The starting design is a minibinder of 63 residues, directed against a transketolase C-terminal domain-containing protein from Leptospira. It sits with its fourth strand paired to a strand of the target and its first helix resting on a neighbouring target helix. The structures and binding effects described here, however plausible, are computed and have not been measured.

Target sequence, possibly a single domain of the protein: LAVEDIAILRALPNMTIIAPCDAEEMKRLMLLTLDWPHPIYIRLAKGGDKVISKAELGVEIGKAIVMKEGKDGLFITTGVMTQLALEAVQQLETEGLNCGVIHMHTVKP

Starting design: MTYIEVLIDFMEIVPKKFNLEFEKDKEEKKDGKIIIEFKTSNGFSFVIELEDGKLIYLILFRA

Folding the sequences together gives this model.
């Protein structure tokens, strides 16, 4: 029941692990948890106040979101790391590189 | 919007829409961290951790 049980919960075969990229995405994902038939661990990290998710892209547990397409490289990230990936893509654009980002809010399964 | 505001909004919406009640079951305070377990009337449990007033994780599971 305490924090030390997290390592045990990560070993459980049917545990769903979710890392939202921001609080708006967390809000949308939490509504989906009510009908999800497995235990869910939602990992939150500092920086979720910045909004990078878009409601029109939708969200489904278990399905990644294409945040940006690109031909010169691909970042596959989860949680708030997706914020950093989008920043990196912007910087790479100033160097003539067109990179994409896939956001995997559902890390497990 | 912050993670804690999302959690509060969720805890206000779910009882009304799904006829559920949240009940705090356990609370631990240790080394600047607060861990709270809630139970719902329909068999959900969720555990949250706060560190320095910020929500760190949630665990949701069904009995």
């Amino acid at each position: 029941l305490a924090v030390e049980d997290i390592a045990i919960l990560r070993a459980l075969p049917n545990m769903t692990i979710i890392a939202p990229c921001d609080a708006e995405e967390m809000k949308r994902l939490m509504l989906l948890t009510l009908d999800w038939p497995h235990p869910i661990y939602i990992r939150l990290a500092k920086g979720g106040d910045k909004v990078i998710s878009k409601a029109e892209l939708g969200v489904e547990i278990g399905k990644a979101i294409v945040m940006k397409e690109g031909k010169d490289g691909l970042f596959i990230t989860t949680g708030v790391m997706t914020q950093l990936a989008l920043e990196a893509v912007q910087q790479l654009e100033t160097e003539g590189l067109n990179c994409g980002v896939i956001h995997m809010h559902t890390v497990k399964p | 919007m912050t993670y804690i505001e999302v959690l509060i909004d969720f805890m206000e919406i779910v009882p009304k829409k799904f006829n559920l009640e949240f009940e705090k079951d356990k609370e631990e305070k240790k080394d600047g961290k607060i861990i709270i377990e809630f139970k719902t009337s329909n068999g959900f449990s969720f555990v949250i951790e706060l560190e320095d007033g910020k929500l760190i994780y949630l665990i949701l599971f069904r009995a």

In the paired strands, binder I56, L58 and L60 form backbone hydrogen bonds with target L44, I42 and I40, respectively. On the binder helix, Y3 lies among target A23, M26, L44 and G48, D9 forms a salt bridge with target K27, and F10, V14 and F18 gather around target L34. Each design is compared with the template, the best sequence up to that point, which is initially the starting design.

The modelled complex suggests that L55A+L58F+L60E greatly loosens binding. No reliable pose emerges, so only the former contacts offer clues. In this stretch of the fourth strand, L55 touches target L44, L58 touches target M26 and M30, and L60 touches target I42. Trimming the first, enlarging the second and charging the third could each disturb this hydrophobic seam.

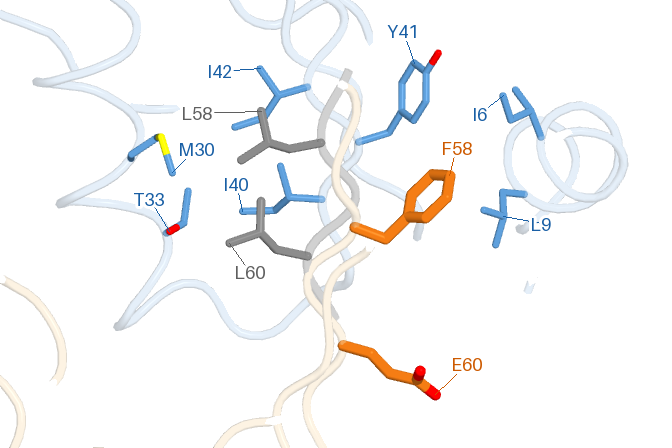
L58F and L60E laid onto the starting pose near target M30, I40 and I42, with old side chains gray, new ones orange and target residues blue. Here and below, any dashes link polar atoms that lie close in one sampled model; the text counts only contacts that most of the models share.

The L55T+I59Y+R62N variant is likewise modelled as a far weaker binder, with an uncertain placement. In the template, I59 lies against target L9 and Y41, while R62, just beyond the strand, hydrogen-bonds to the backbone of target L34. Tyrosine may be too bulky, asparagine too short, or threonine a poor substitute for leucine beside target L44.

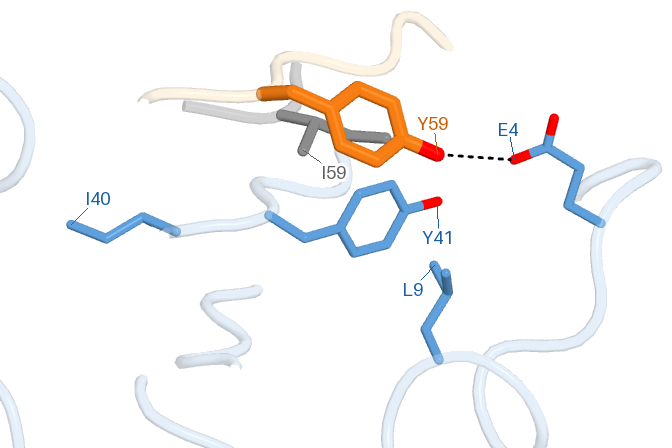
I59Y beside target L9, I40 and Y41.

For I35L+F61Y, the computation gives essentially unaltered binding. Neither residue at position 35, in the second strand, has a persistent target contact. At position 61, tyrosine rests on target P39 just as phenylalanine does, so the shared aromatic ring seems sufficient. The template is retained.

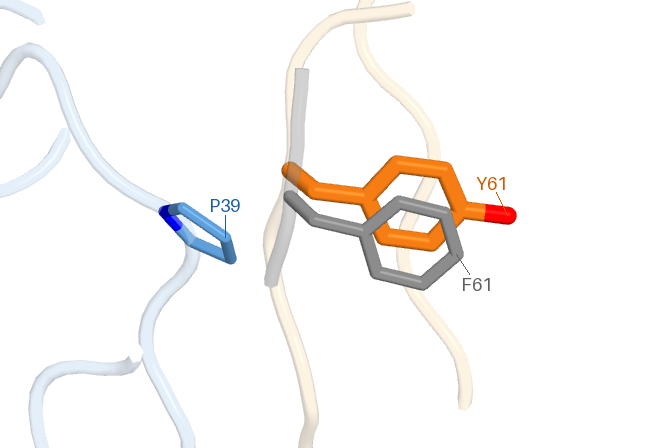
F61Y beside target P39.

When I56T+L60I is introduced, the predicted complex is tighter. Both positions keep their backbone hydrogen bonds, but the side chain at 60 now meets target T33 in place of I42. Binder Y3 also gains contact with target A45, while binder L58 loses target M26. Threonine and isoleucine are β-branched and favour strands, which may help the pairing, although their contributions cannot be separated. This design becomes the template.

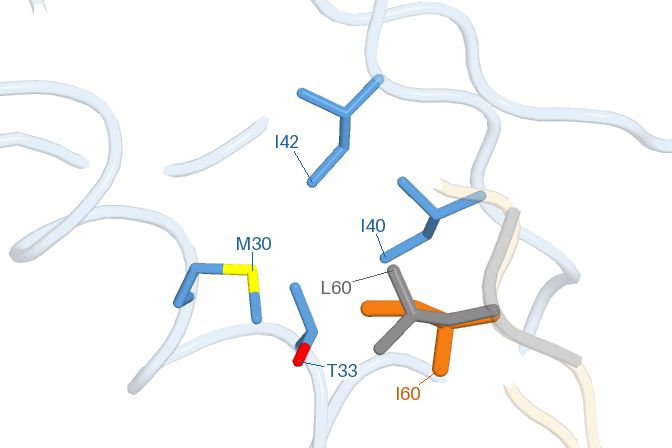
L60I among target M30, T33, I40 and I42.

Carrying K26R+Y57L, the modelled complex appears less stable than the template. R26, in the first strand, newly reaches target L1, and L57 adds target I6 to the contact with target Y41. However, binder Y3 loses its packing and hydrogen bond with target A45, and binder F44 leaves target L34. These losses may outweigh the peripheral gains.

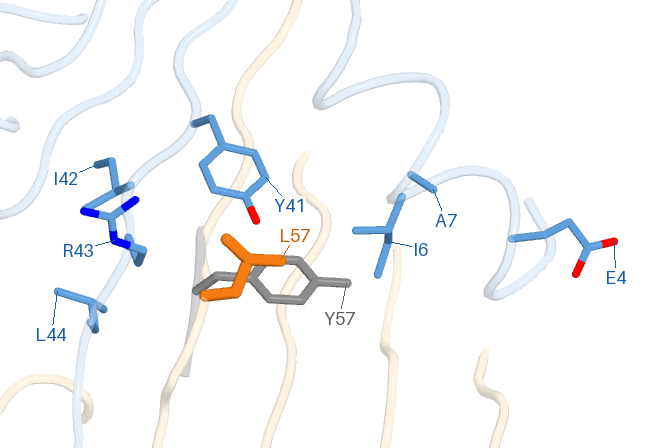
Y57L near target I6, Y41 and R43.

The model suggests that F10Y+E28M+E49D weakens binding. Y10 keeps the phenylalanine's contacts with target M30 and L34 and adds a hydrogen bond to target T33. M28 gives up a faint contact with target V3, and D49 no longer places a negative charge near target E4. These changes look harmless or helpful, but binder F44 loses target L34, and a hydroxyl may be costly to bury in so nonpolar a patch.

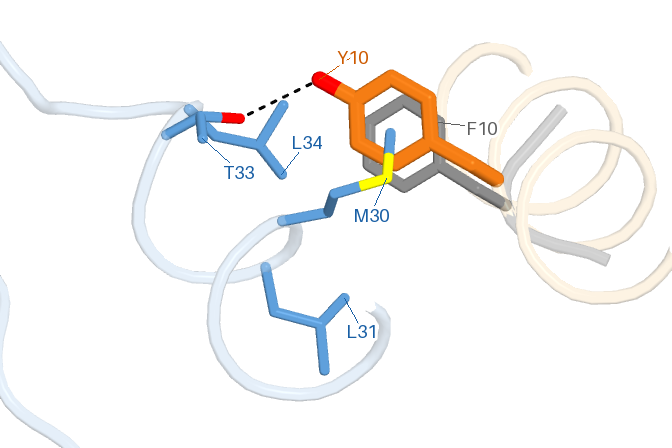
F10Y near target M30, T33 and L34.

The Y3L+F44I variant is predicted to bind about as well as the template, in a shifted pose. L3 keeps target A23, M26 and L44, but loses G48 and both the packing and hydrogen bond with A45. I44, in the third strand, still touches target L34, whose backbone regains a hydrogen bond from binder R62 as binder V14 moves away. Gains and losses may cancel, and neither replacement is kept.

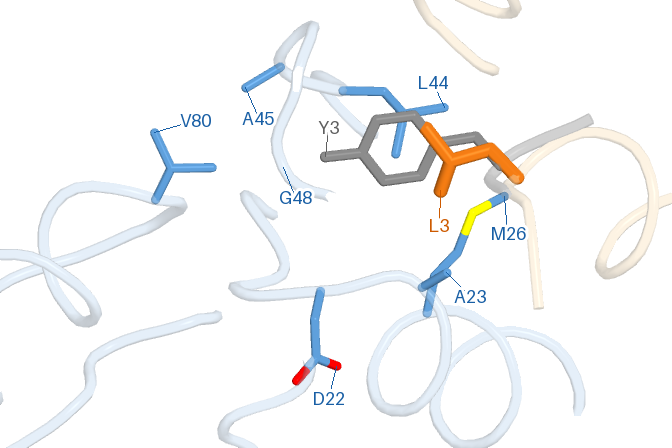
Y3L among target A23, M26, L44, A45 and G48.

Computed binding for E28Q+E37Y+T56N is about unchanged. Q28 and Y37 both hydrogen-bond to the backbone of target L1, and Y37 also lies against target L1 and I6. N56 preserves the backbone bond to target L44. The added contacts bring no net benefit, perhaps because bonds at an exposed chain end compete with water. The template stands.

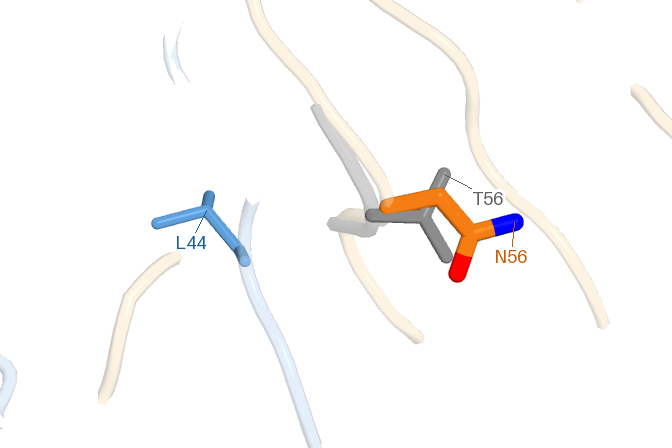
T56N beside target L44.

With V6A+E28S+K33M introduced, the complex is predicted to tighten. Valine at helix position 6 touches target A23, M26 and K27, whereas alanine touches only A23. Binder M1 now settles on target A23 and E24, and binder D9 packs against target K27, although binder F10 loses target L34. S28 only grazes target L1, and M33 lacks the lysine's faint contact with target E4. A small, helix-favouring alanine may let the helix seat better, but its effect is not isolated. All three replacements enter the template.

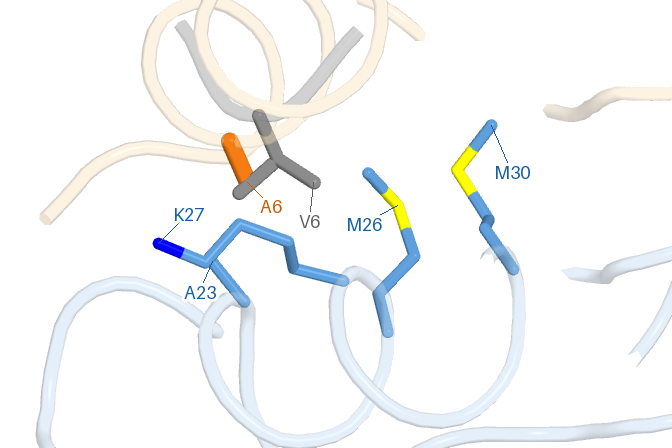
V6A facing target A23, M26 and K27.

Carrying Y3W+A6V, the complex appears less stable in the model. Tryptophan extends to target P20, D22 and V80 and keeps the hydrogen bond to the backbone of target A45, but lacks the one tyrosine now makes to target G48. Valine recovers target M26 and K27, while binder M1, D9 and F46 lose packing on target E24, K27 and M30, respectively. The added bulk plausibly displaces the helix.

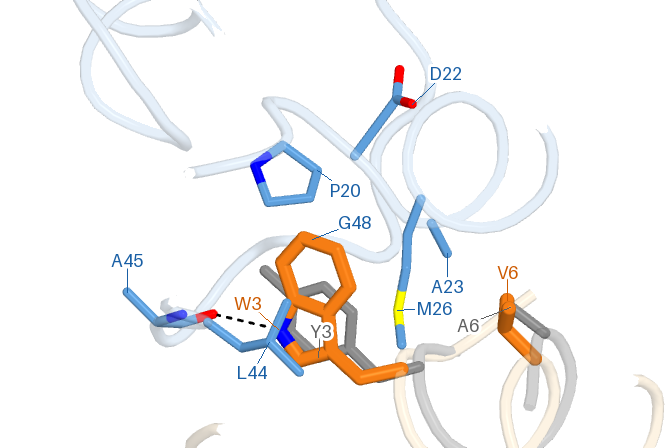
Y3W and A6V near target P20, D22, A23, M26 and G48.

The prediction for F18V+L58F is that binding loosens sharply, and no dependable pose is found. In the template, F18 covers target L34 and L58 fits among target M30, I42 and L44. Valine could leave a gap at the first site, and phenylalanine could crowd the second. This is the second large decline involving L58F, though both times it has company.

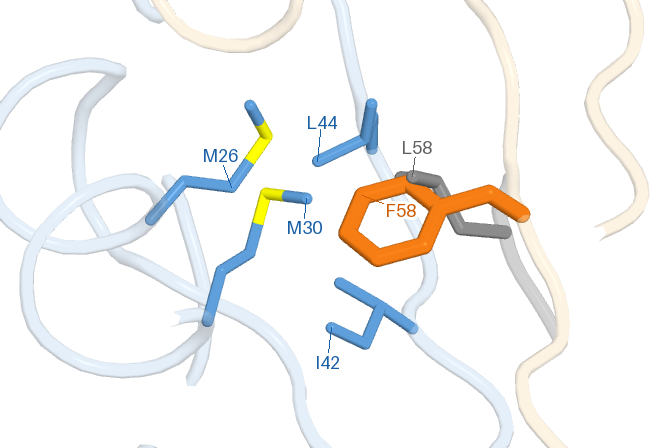
L58F among target M26, M30, I42 and L44.

The K30M+T56W variant, modelled with the target, is seemingly a weaker binder. M30, in the binder's first strand, picks up target L1, and W56 adds packing on target A45 and K46 while keeping its backbone bond. Meanwhile binder Y3 loses target M26 and binder I60 loses target I42. A large ring at this end of the strand may disturb the central packing in a way that threonine and asparagine do not.

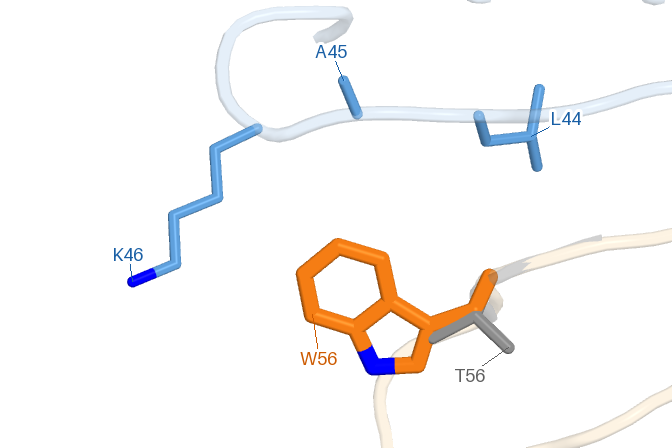
T56W beside target L44, A45 and K46.

For F10P+V14F+L58M, the computation gives much weaker binding and no trustworthy pose. Proline lacks the backbone NH that a helix needs, and it removes the ring that lies on target M30 and L31. F14 adds bulk where valine meets target L34, and M58 puts a flexible chain where leucine meets target M30, I42 and L44. Proline is an obvious suspect, but any of them could contribute.

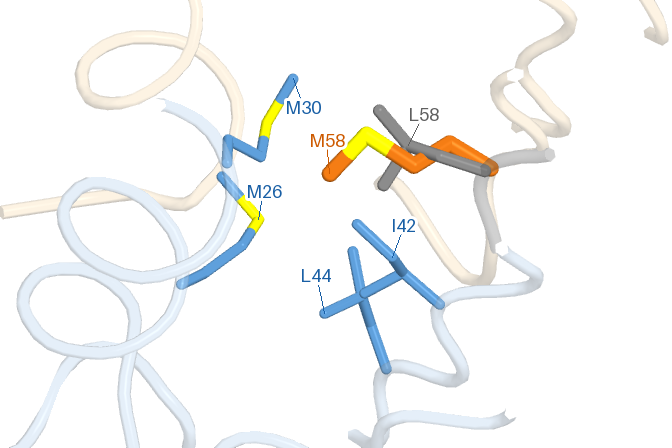
L58M among target M26, M30, I42 and L44.

When F10E+V14L is introduced, the predicted complex is far weaker, and its geometry cannot be trusted. Glutamate replaces the ring against target M30 and L31 with a charge, while leucine enlarges the side chain facing target L34. The cost of shedding water from a carboxylate on this hydrophobic surface is the likelier explanation, though the leucine is not tested alone.

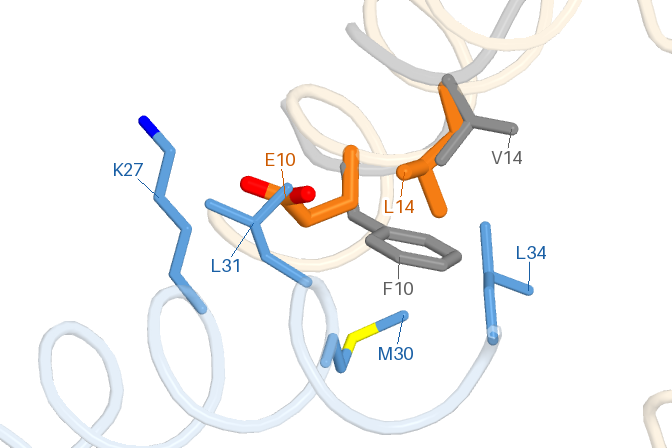
F10E and V14L near target K27, M30, L31 and L34.

Carrying Y3V+E37T, the modelled complex appears much less stable than the template. V3 retains only target A23 and M26, losing L44, A45, G48 and the hydrogen bonds. Binder F46, L58 and I60 also lose target M30, L44 and I42, respectively. T37 grazes target L1 just as glutamate does, which points toward position 3. Valine is shorter than the leucine tolerated earlier and less suited to a helix, and it may fail to fill the site.

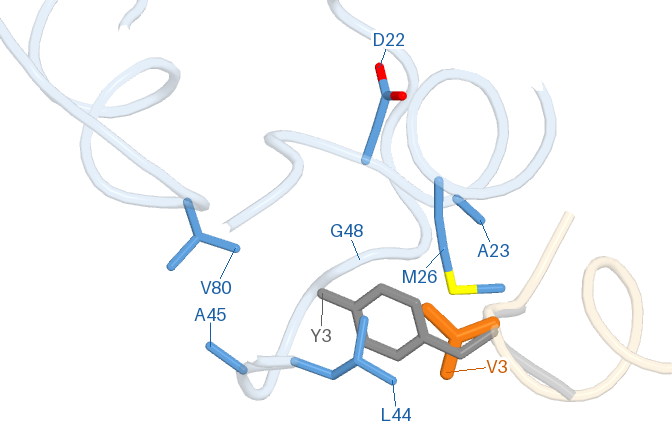
Y3V among target A23, M26, L44, A45 and G48.

The modelled complex suggests that E37D+F44I tightens binding. D37 gives up the faint contact with target L1, I44 takes over the phenylalanine's contact with target L34, and binder R62 gains a hydrogen bond to that residue's backbone. The same bond accompanies F44I in the earlier design with Y3L, so the smaller side chain may help the binder's end to settle, although E37D could also contribute. Both replacements are kept.

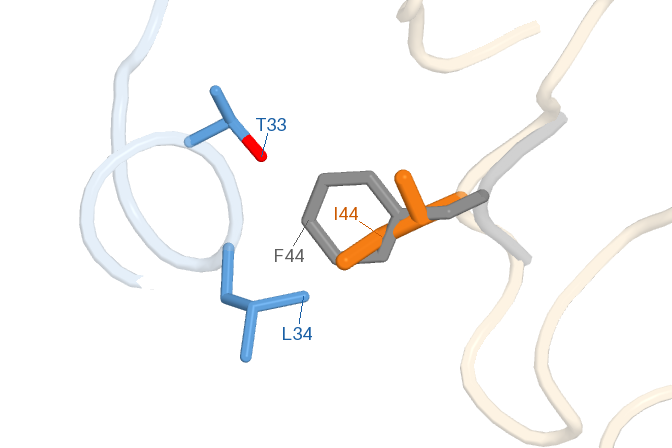
F44I beside target T33 and L34.

This last design is the best overall. It carries V6A+E28S+K33M+E37D+F44I+I56T+L60I, has a confidently modelled interface, and is predicted to bind far better than the starting design.

Final design: MTYIEALIDFMEIVPKKFNLEFEKDKESKKDGMIIIDFKTSNGISFVIELEDGKLTYLIIFRA

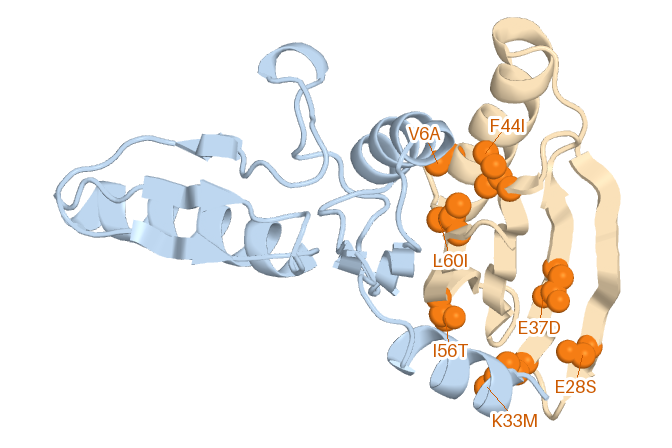
The whole final complex, with the target pale blue, the binder pale orange and side chains that differ from the start as orange spheres.

For this target, the predictions favour a binder strand whose positions 56, 58 and 60 pair with the backbone of target L44, I42 and I40. The preferred side chains are a compact threonine at 56, leucine at 58 and isoleucine at 60. Around them, binder L55, Y57 and I59 cover target L44, Y41 and L9, and position 61 accepts either phenylalanine or tyrosine against target P39. Binder R62 closes this end by hydrogen-bonding to the backbone of target L34 and W36.

On the binder helix, the predictions favour tyrosine at 3, which both packs and hydrogen-bonds at target A45 and G48, a small alanine at 6 facing target A23, and aspartate at 9 opposite target K27. Nonpolar F10 suits target M30 and L31, while binder V14, F18 and I44 enclose target L34.

Because replacements always come in groups, the warnings are inferences. The models disfavour designs with charge at 10 or 60, proline or tyrosine at 10, tryptophan at 3 or 56, valine at 3, and phenylalanine or methionine at 58. Extra contacts around target L1 bring no evident gain, and a well-fitted hydrophobic centre appears to matter more than a wider footprint.